Student: The target is an ester cyclase from Halobacteriales, with this sequence: MVTTTRENKDVVRHYIEDAWNEAALDLVEDLIAAEAPHHDPTLSDRPDGPAGRKQSIQVYHTACPDVHISIEEMVAEDDLVAVRWTGRGTHEGELMGIEPTGTEIEITGMSINRMNEGQIAETWEVYDTHGMLQQIGVLPKQPTG

The starting design is a 73-residue minibinder: DDDDDDDDDDDEVRELLKRLQEEYKNHGLPPEQFDIFFELISKNKSKGNHKSIIKLLKIHIQHQLRQIEALQQ

Predicted starting complex, target first:
């Protein structure tokens, strides 16, 4: 049964706002397909499906206990749902091997989610990895003009 | 009047995406994450079925490139 674009957007919104932002790991099992790949440029060594998504949620919530993803815009076309988002948090735990800096982090990103039968079947993440590394001190900040 | 308008926008987004991908390579970041976007642009040029997604992509890329531009001065 093919789900509507509205239903697909509702699933993705529910995943971000309720499963991800609230670290409600039980919901991940309901919303993420069993073998769903997750293409995250930062966290590449995770299993597919809900197990890997739970690991990702736990990594970011441990590094930034106040982390929050704001949905800036969401569109759905065919079986795809694309989200433009802003992530905010405070660097209070180890992140990418870097000890906490206490820095407030703000990055923008976009995800594309392929939907199948009311679940997220595959996700591609593209976000401001460059800016994130700068904010936590791994890359040099703005060069002098 | 059916010739180039959408093609020019798609070409612009493709070039912005290539520039961002090159910046990722230069900093040792994985450029393959952008493959899905190149695929979507190609499908949109042939079928016109991802116009809204391409608009979001343009907004996102422009934000990231402006940050990189500020670093370069």
């Amino acid at each position: 049964m093919v789900t509507t674009t509205r239903e697909n957007k509702d699933v993705v919104r529910h995943y971000i706002e309720d499963a991800w932002n609230e670290a409600a790991l039980d919901l991940v099992e309901d919303l993420i397909a069993a073998e769903a790949p997750h293409h995250d440029p930062t966290l590449s060594d995770r299993p597919d499906g809900p197990a890997g998504r739970k690991q990702s949620i736990q990594v970011y919530h441990t590094a930034c206990p106040d982390v929050h993803i704001s949905i800036e815009e969401m569109v759905a076309e065919d079986d795809l749902v694309a989200v433009r988002w802003t992530g905010r948090g405070t660097h209070e735990g180890e992140l990418m091997g870097i000890e906490p800096t206490g820095t407030e982090i703000e990055i923008t990103g976009m995800s594309i989610n392929r939907m199948n039968e009311g679940q997220i079947a595959e996700t591609w993440e593209v976000y401001d990895t460059h800016g994130m590394l700068q904010q936590i001190g791994v890359l040099p900040k703005q060069p002098t003009g | 009047d059916d010739d180039d308008d959408d093609d020019d926008d798609d070409d612009e987004v493709r070039e912005l995406l290539k520039r961002l991908q090159e910046e990722y390579k230069n900093h040792g970041l994985p450029p393959e994450q952008f493959d899905i976007f190149f695929e979507l642009i190609s499908k949109n040029k042939s079928k016109g079925n991802h116009k809204s997604i391409i608009k979001l992509l343009k907004i996102h890329i422009q934000h990231q490139l402006r940050q990189i531009e500020a670093l370069q001065q």

What is the site like?

Tutor: It is a stretch of the target's strands, bordered by loops and a helix. Hydrophobic A82, M110, I112 and V126 lie alongside charged E77 and R84. Every structure and binding outcome here is computed, not measured. Each round mutates the working design, meaning the best binder so far.

Student: Does L56H do anything to binding at all?

Tutor: Yes, it is predicted to weaken it greatly. L56, in the binder's third helix, rests against target E73, A82, V83, R84 and M110. With histidine, no reliable pose emerges. A polar ring probably suits this partly greasy patch poorly.

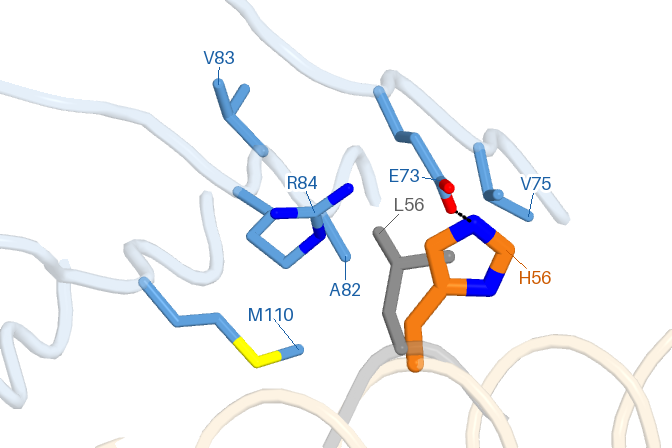
L56H, old side chain gray and new orange, with target E73, V75, A82, V83, R84 and M110 in blue. These views use one predicted model apiece and draw its polar contacts as dashes; the description keeps to bonds found in a majority of the models.

Student: With I53Q, is binding tightened or loosened?

Tutor: Loosened sharply, by the look of the prediction. I53, in the same helix, nestles against target E77, L80 and A82, while the glutamine variant cannot be placed with confidence. Burying an amide beside nonpolar side chains is likely costly.

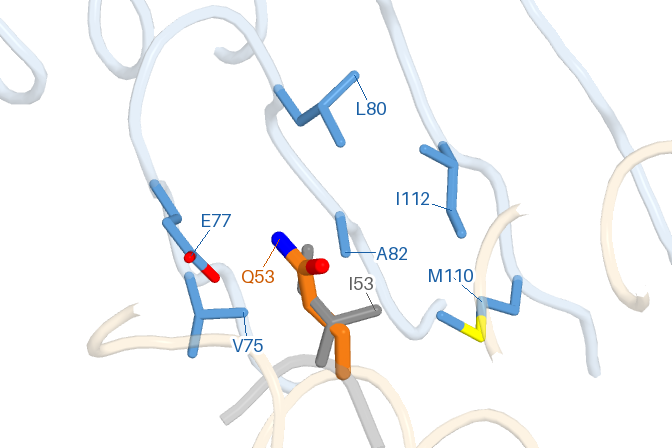
I53Q with target E77, L80 and A82.

Student: Where does Q64F stand relative to the working design?

Tutor: Behind it in predicted binding. Q64, in the third helix, lies against target D128. Phenylalanine keeps that contact and adds target Y127, but an acidic neighbour may prefer a polar partner.

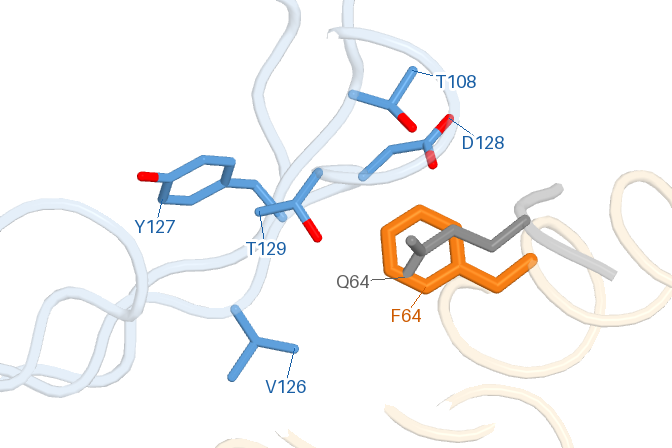
Q64F with target Y127 and D128.

Student: How does F37W compare in affinity?

Tutor: It is predicted to fall short. F37, in the binder's second helix, meets target I112 and V126, and tryptophan also reaches M110 and E125. Binder Y24 and H27 gain contacts with target H130 and P143, respectively. These gains don't explain the decline, though the larger ring may fit awkwardly.

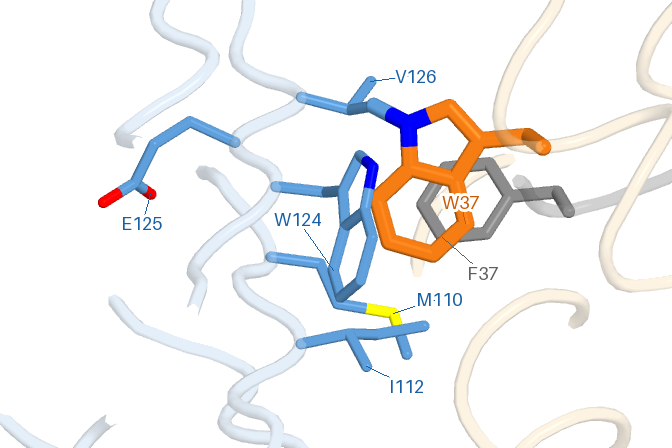
F37W with target M110, I112, E125 and V126.

Student: Does Q33K impair binding?

Tutor: No, predicted binding is about the same. At this second-helix position, lysine leans on target P41 just as glutamine does. Binder H60 and Q64 pick up contacts without evident benefit, so Q33 stays.

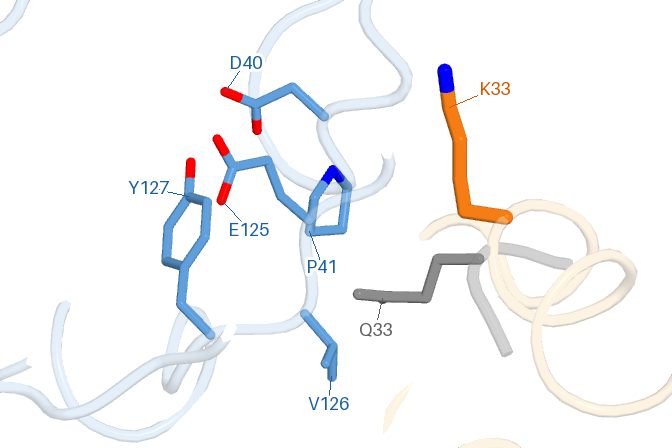
Q33K with target P41, V126 and Y127.

Student: Does F34T do anything to binding?

Tutor: Yes, it weakens it in the model. F34, in the second helix, covers target V126, whereas threonine finds no lasting contact, probably because it is too short. Binder Y24 also loses its hydrogen bond to the backbone of target Y127, and binder F37 leaves target I112.

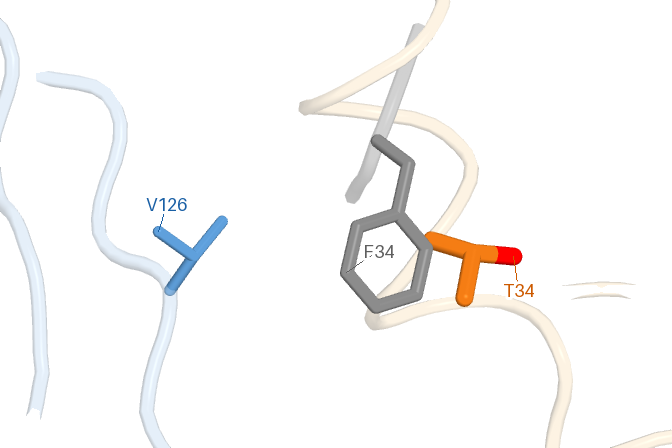
F34T with target V126.

Student: Is binding tighter or looser with Q33M?

Tutor: Seemingly neither, as modelled, and it isn't kept. Methionine touches target P41, as glutamine and lysine do, suggesting that a long, flexible side chain serves here whatever its polarity.

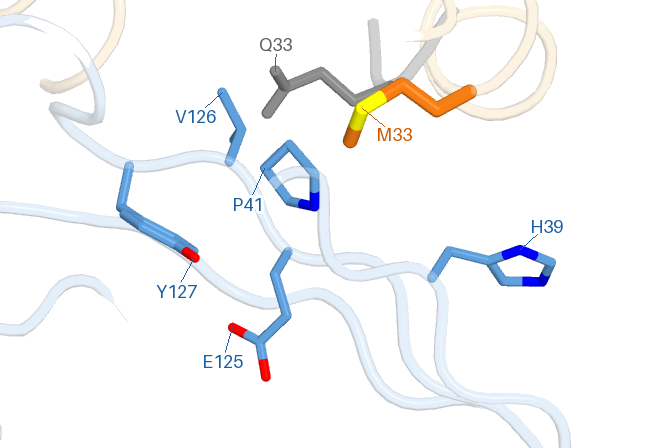
Q33M with target H39, P41 and Y127.

Student: Where does I36V stand?

Tutor: About level with the working design in predicted binding, so I36 remains. Both side chains reach from the second helix to target W124, and isoleucine's extra carbon appears dispensable.

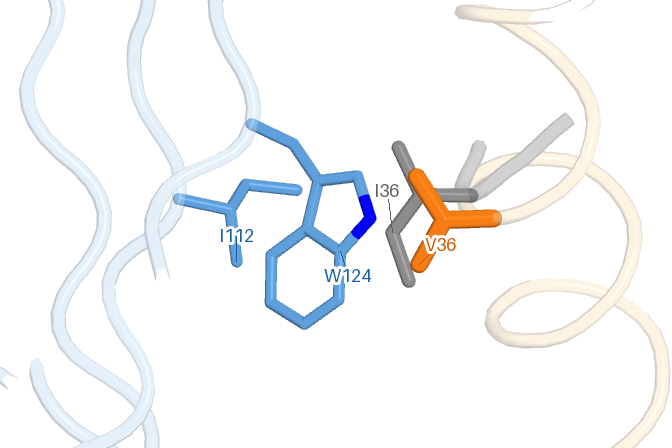
I36V with target I112 and W124.

Student: How does I36L compare in affinity?

Tutor: Its expected affinity falls short. Leucine retains target W124 and adds H39, while binder S52 stops packing against target E77. Isoleucine and valine both branch next to the backbone and leucine doesn't, so shape may matter more than hydrophobicity alone.

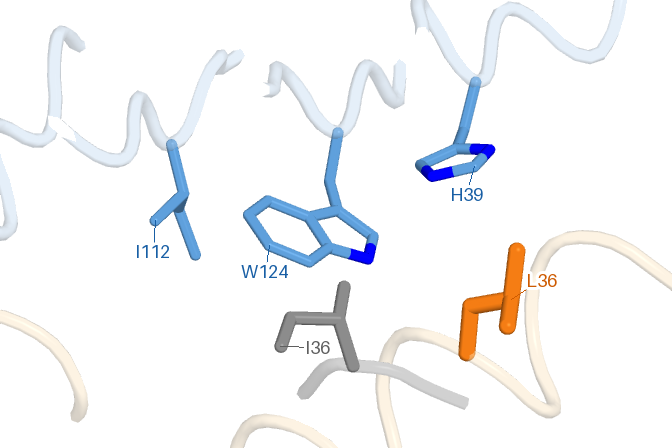
I36L with target H39, I112 and W124.

Student: Does L71A impair binding?

Tutor: No, it greatly improves predicted binding and joins the working design. L71, near the end of the third helix, presses on target Q134; alanine only grazes target Q134 and K141. Binder Y24 moves its hydrogen bond from the target's Y127 backbone to that of H130, and binder H27 reaches target P143. Removing bulk may let the binder settle better. Similar new contacts accompany F37W, however, so they cannot be the whole explanation.

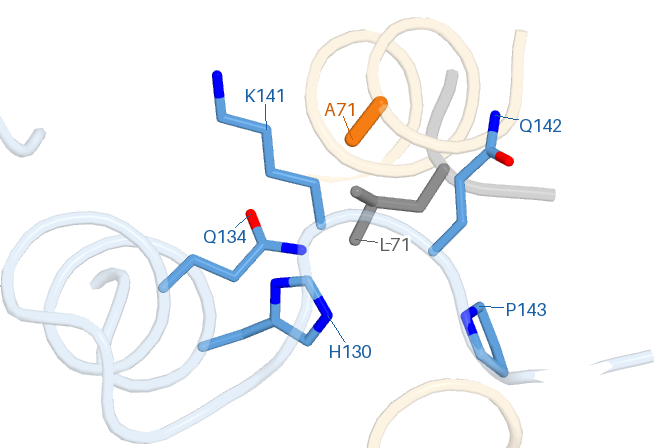
L71A with target H130, Q134, K141 and P143.

Student: Does N49H change binding at all?

Tutor: Yes, computed binding is much weaker. N49, in a binder loop, hydrogen-bonds to target D78, while histidine merely brushes target E77 and D78. Binder Q33 also loses hydrogen bonds to target Y127 and T129. The compact amide may offer a geometry the ring cannot match.

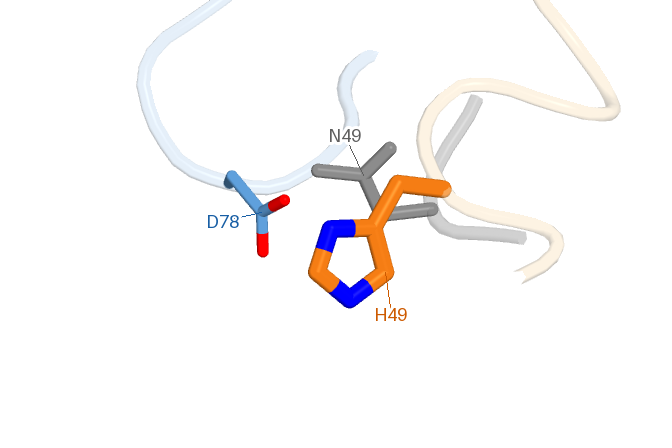
N49H with target D78.

Student: Does F34R tighten or loosen binding?

Tutor: It loosens it severely in the prediction. Phenylalanine's contact with target V126 gives way to an uncertain pose. Together with F34T, this suggests the position needs a large hydrophobic group, which charged arginine cannot replace.

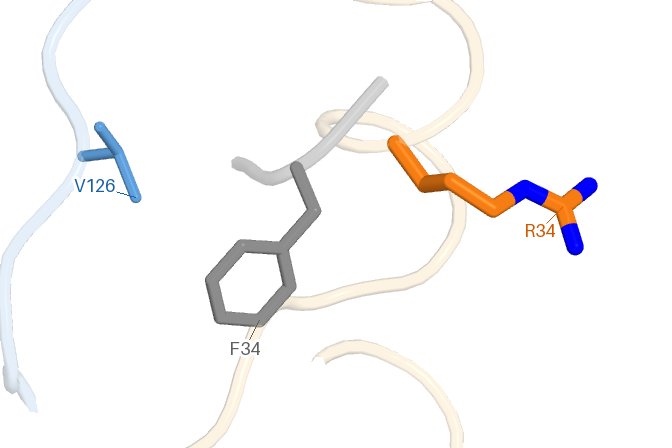
F34R with target V126.

Student: Where does H60F stand against the working design?

Tutor: Ahead in predicted binding, so it is carried forward with L71A. H60, in the third helix, sits on target G109 and M110 and hydrogen-bonds to the V126 backbone. Phenylalanine gives up that bond but spreads across target T108, G109, M110, V126 and Y127. Broader nonpolar packing plausibly outweighs both this loss and that of binder Q33's bond to target T129.

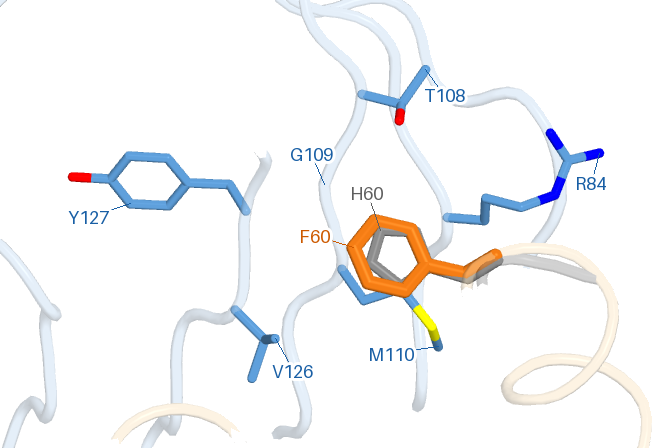
H60F with target T108, G109, M110, V126 and Y127.

Student: How does H50P compare in affinity?

Tutor: It is predicted to fall far short. H50, in a binder loop, touches target L80, but proline makes no stable contact. Binder Y24 also loses its hydrogen bonds to the backbone of target T129 and H130. Proline's rigidity may reshape the loop and shift the binder.

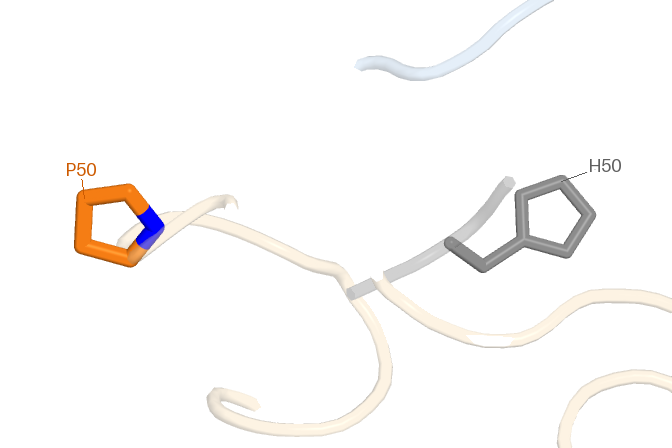
H50P, with the old binder laid onto the new pose and no target residue close enough to draw.

Student: Does L29F impair binding?

Tutor: Yes, modelled binding is heavily impaired. L29, in the loop after the binder's first helix, lies against target H130. Phenylalanine adds target T129, but binder Y24 loses its hydrogen bonds to both residues. The larger ring may crowd it out.

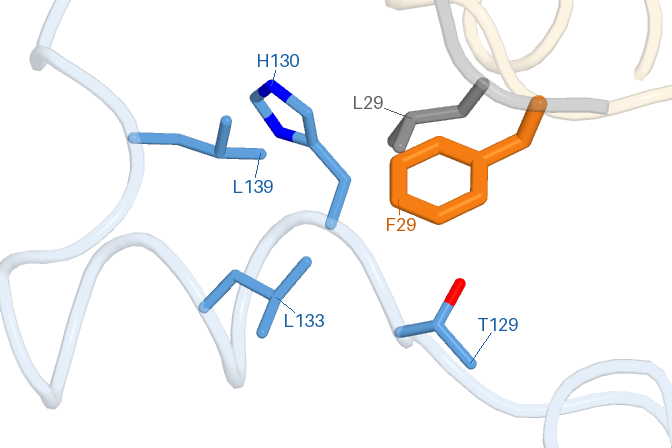
L29F with target T129, H130, L133 and L139.

Student: Does Q67N do anything to binding?

Tutor: Not really, it is predicted to be neutral and isn't adopted. Either amide only skims target D128 from the third helix. A new hydrogen bond between binder H63 and target T108 brings no clear advantage.

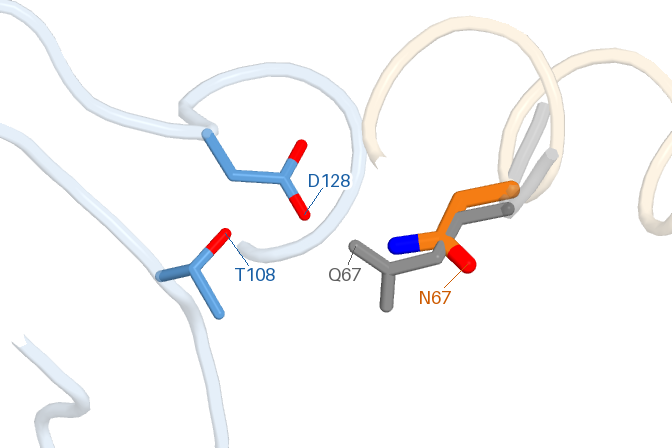
Q67N with target T108 and D128.

Student: Which design is best overall?

Tutor: The one carrying L71A and H60F, with a confidently modelled interface and far better predicted binding than the start: DDDDDDDDDDDEVRELLKRLQEEYKNHGLPPEQFDIFFELISKNKSKGNHKSIIKLLKIFIQHQLRQIEAAQQ

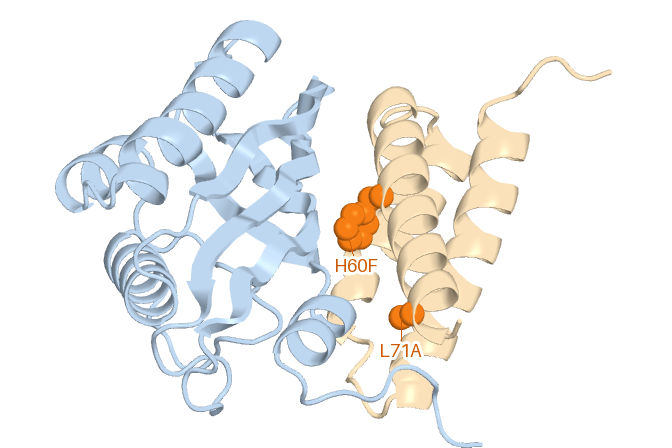
The final complex, target pale blue and binder pale orange, with binder F60 and A71 as orange spheres.

Student: What does this target want from a binder?

Tutor: The predictions favor a hydrophobic face against the target's strands: aliphatic side chains at binder positions 53 and 56, phenylalanines at 34, 37 and 60, and isoleucine or valine at 36. Around that face, they favor small alanine at 71, glutamine at 64, and keeping L29, N49 and H50 in the binder's loops. Binder S52 hydrogen-bonds to target E77, and binder Y24 to the backbone of target T129 and H130, though neither is tested by mutation. Binder positions 33 and 67 tolerate the substitutions tried.

The predictions disfavor polar or charged replacements at 34, 53 and 56, bulkier rings at 29, 37, 49 and 64, leucine at 36 and proline at 50. Touching more of the target is not enough: a side chain apparently has to suit its patch in both shape and polarity.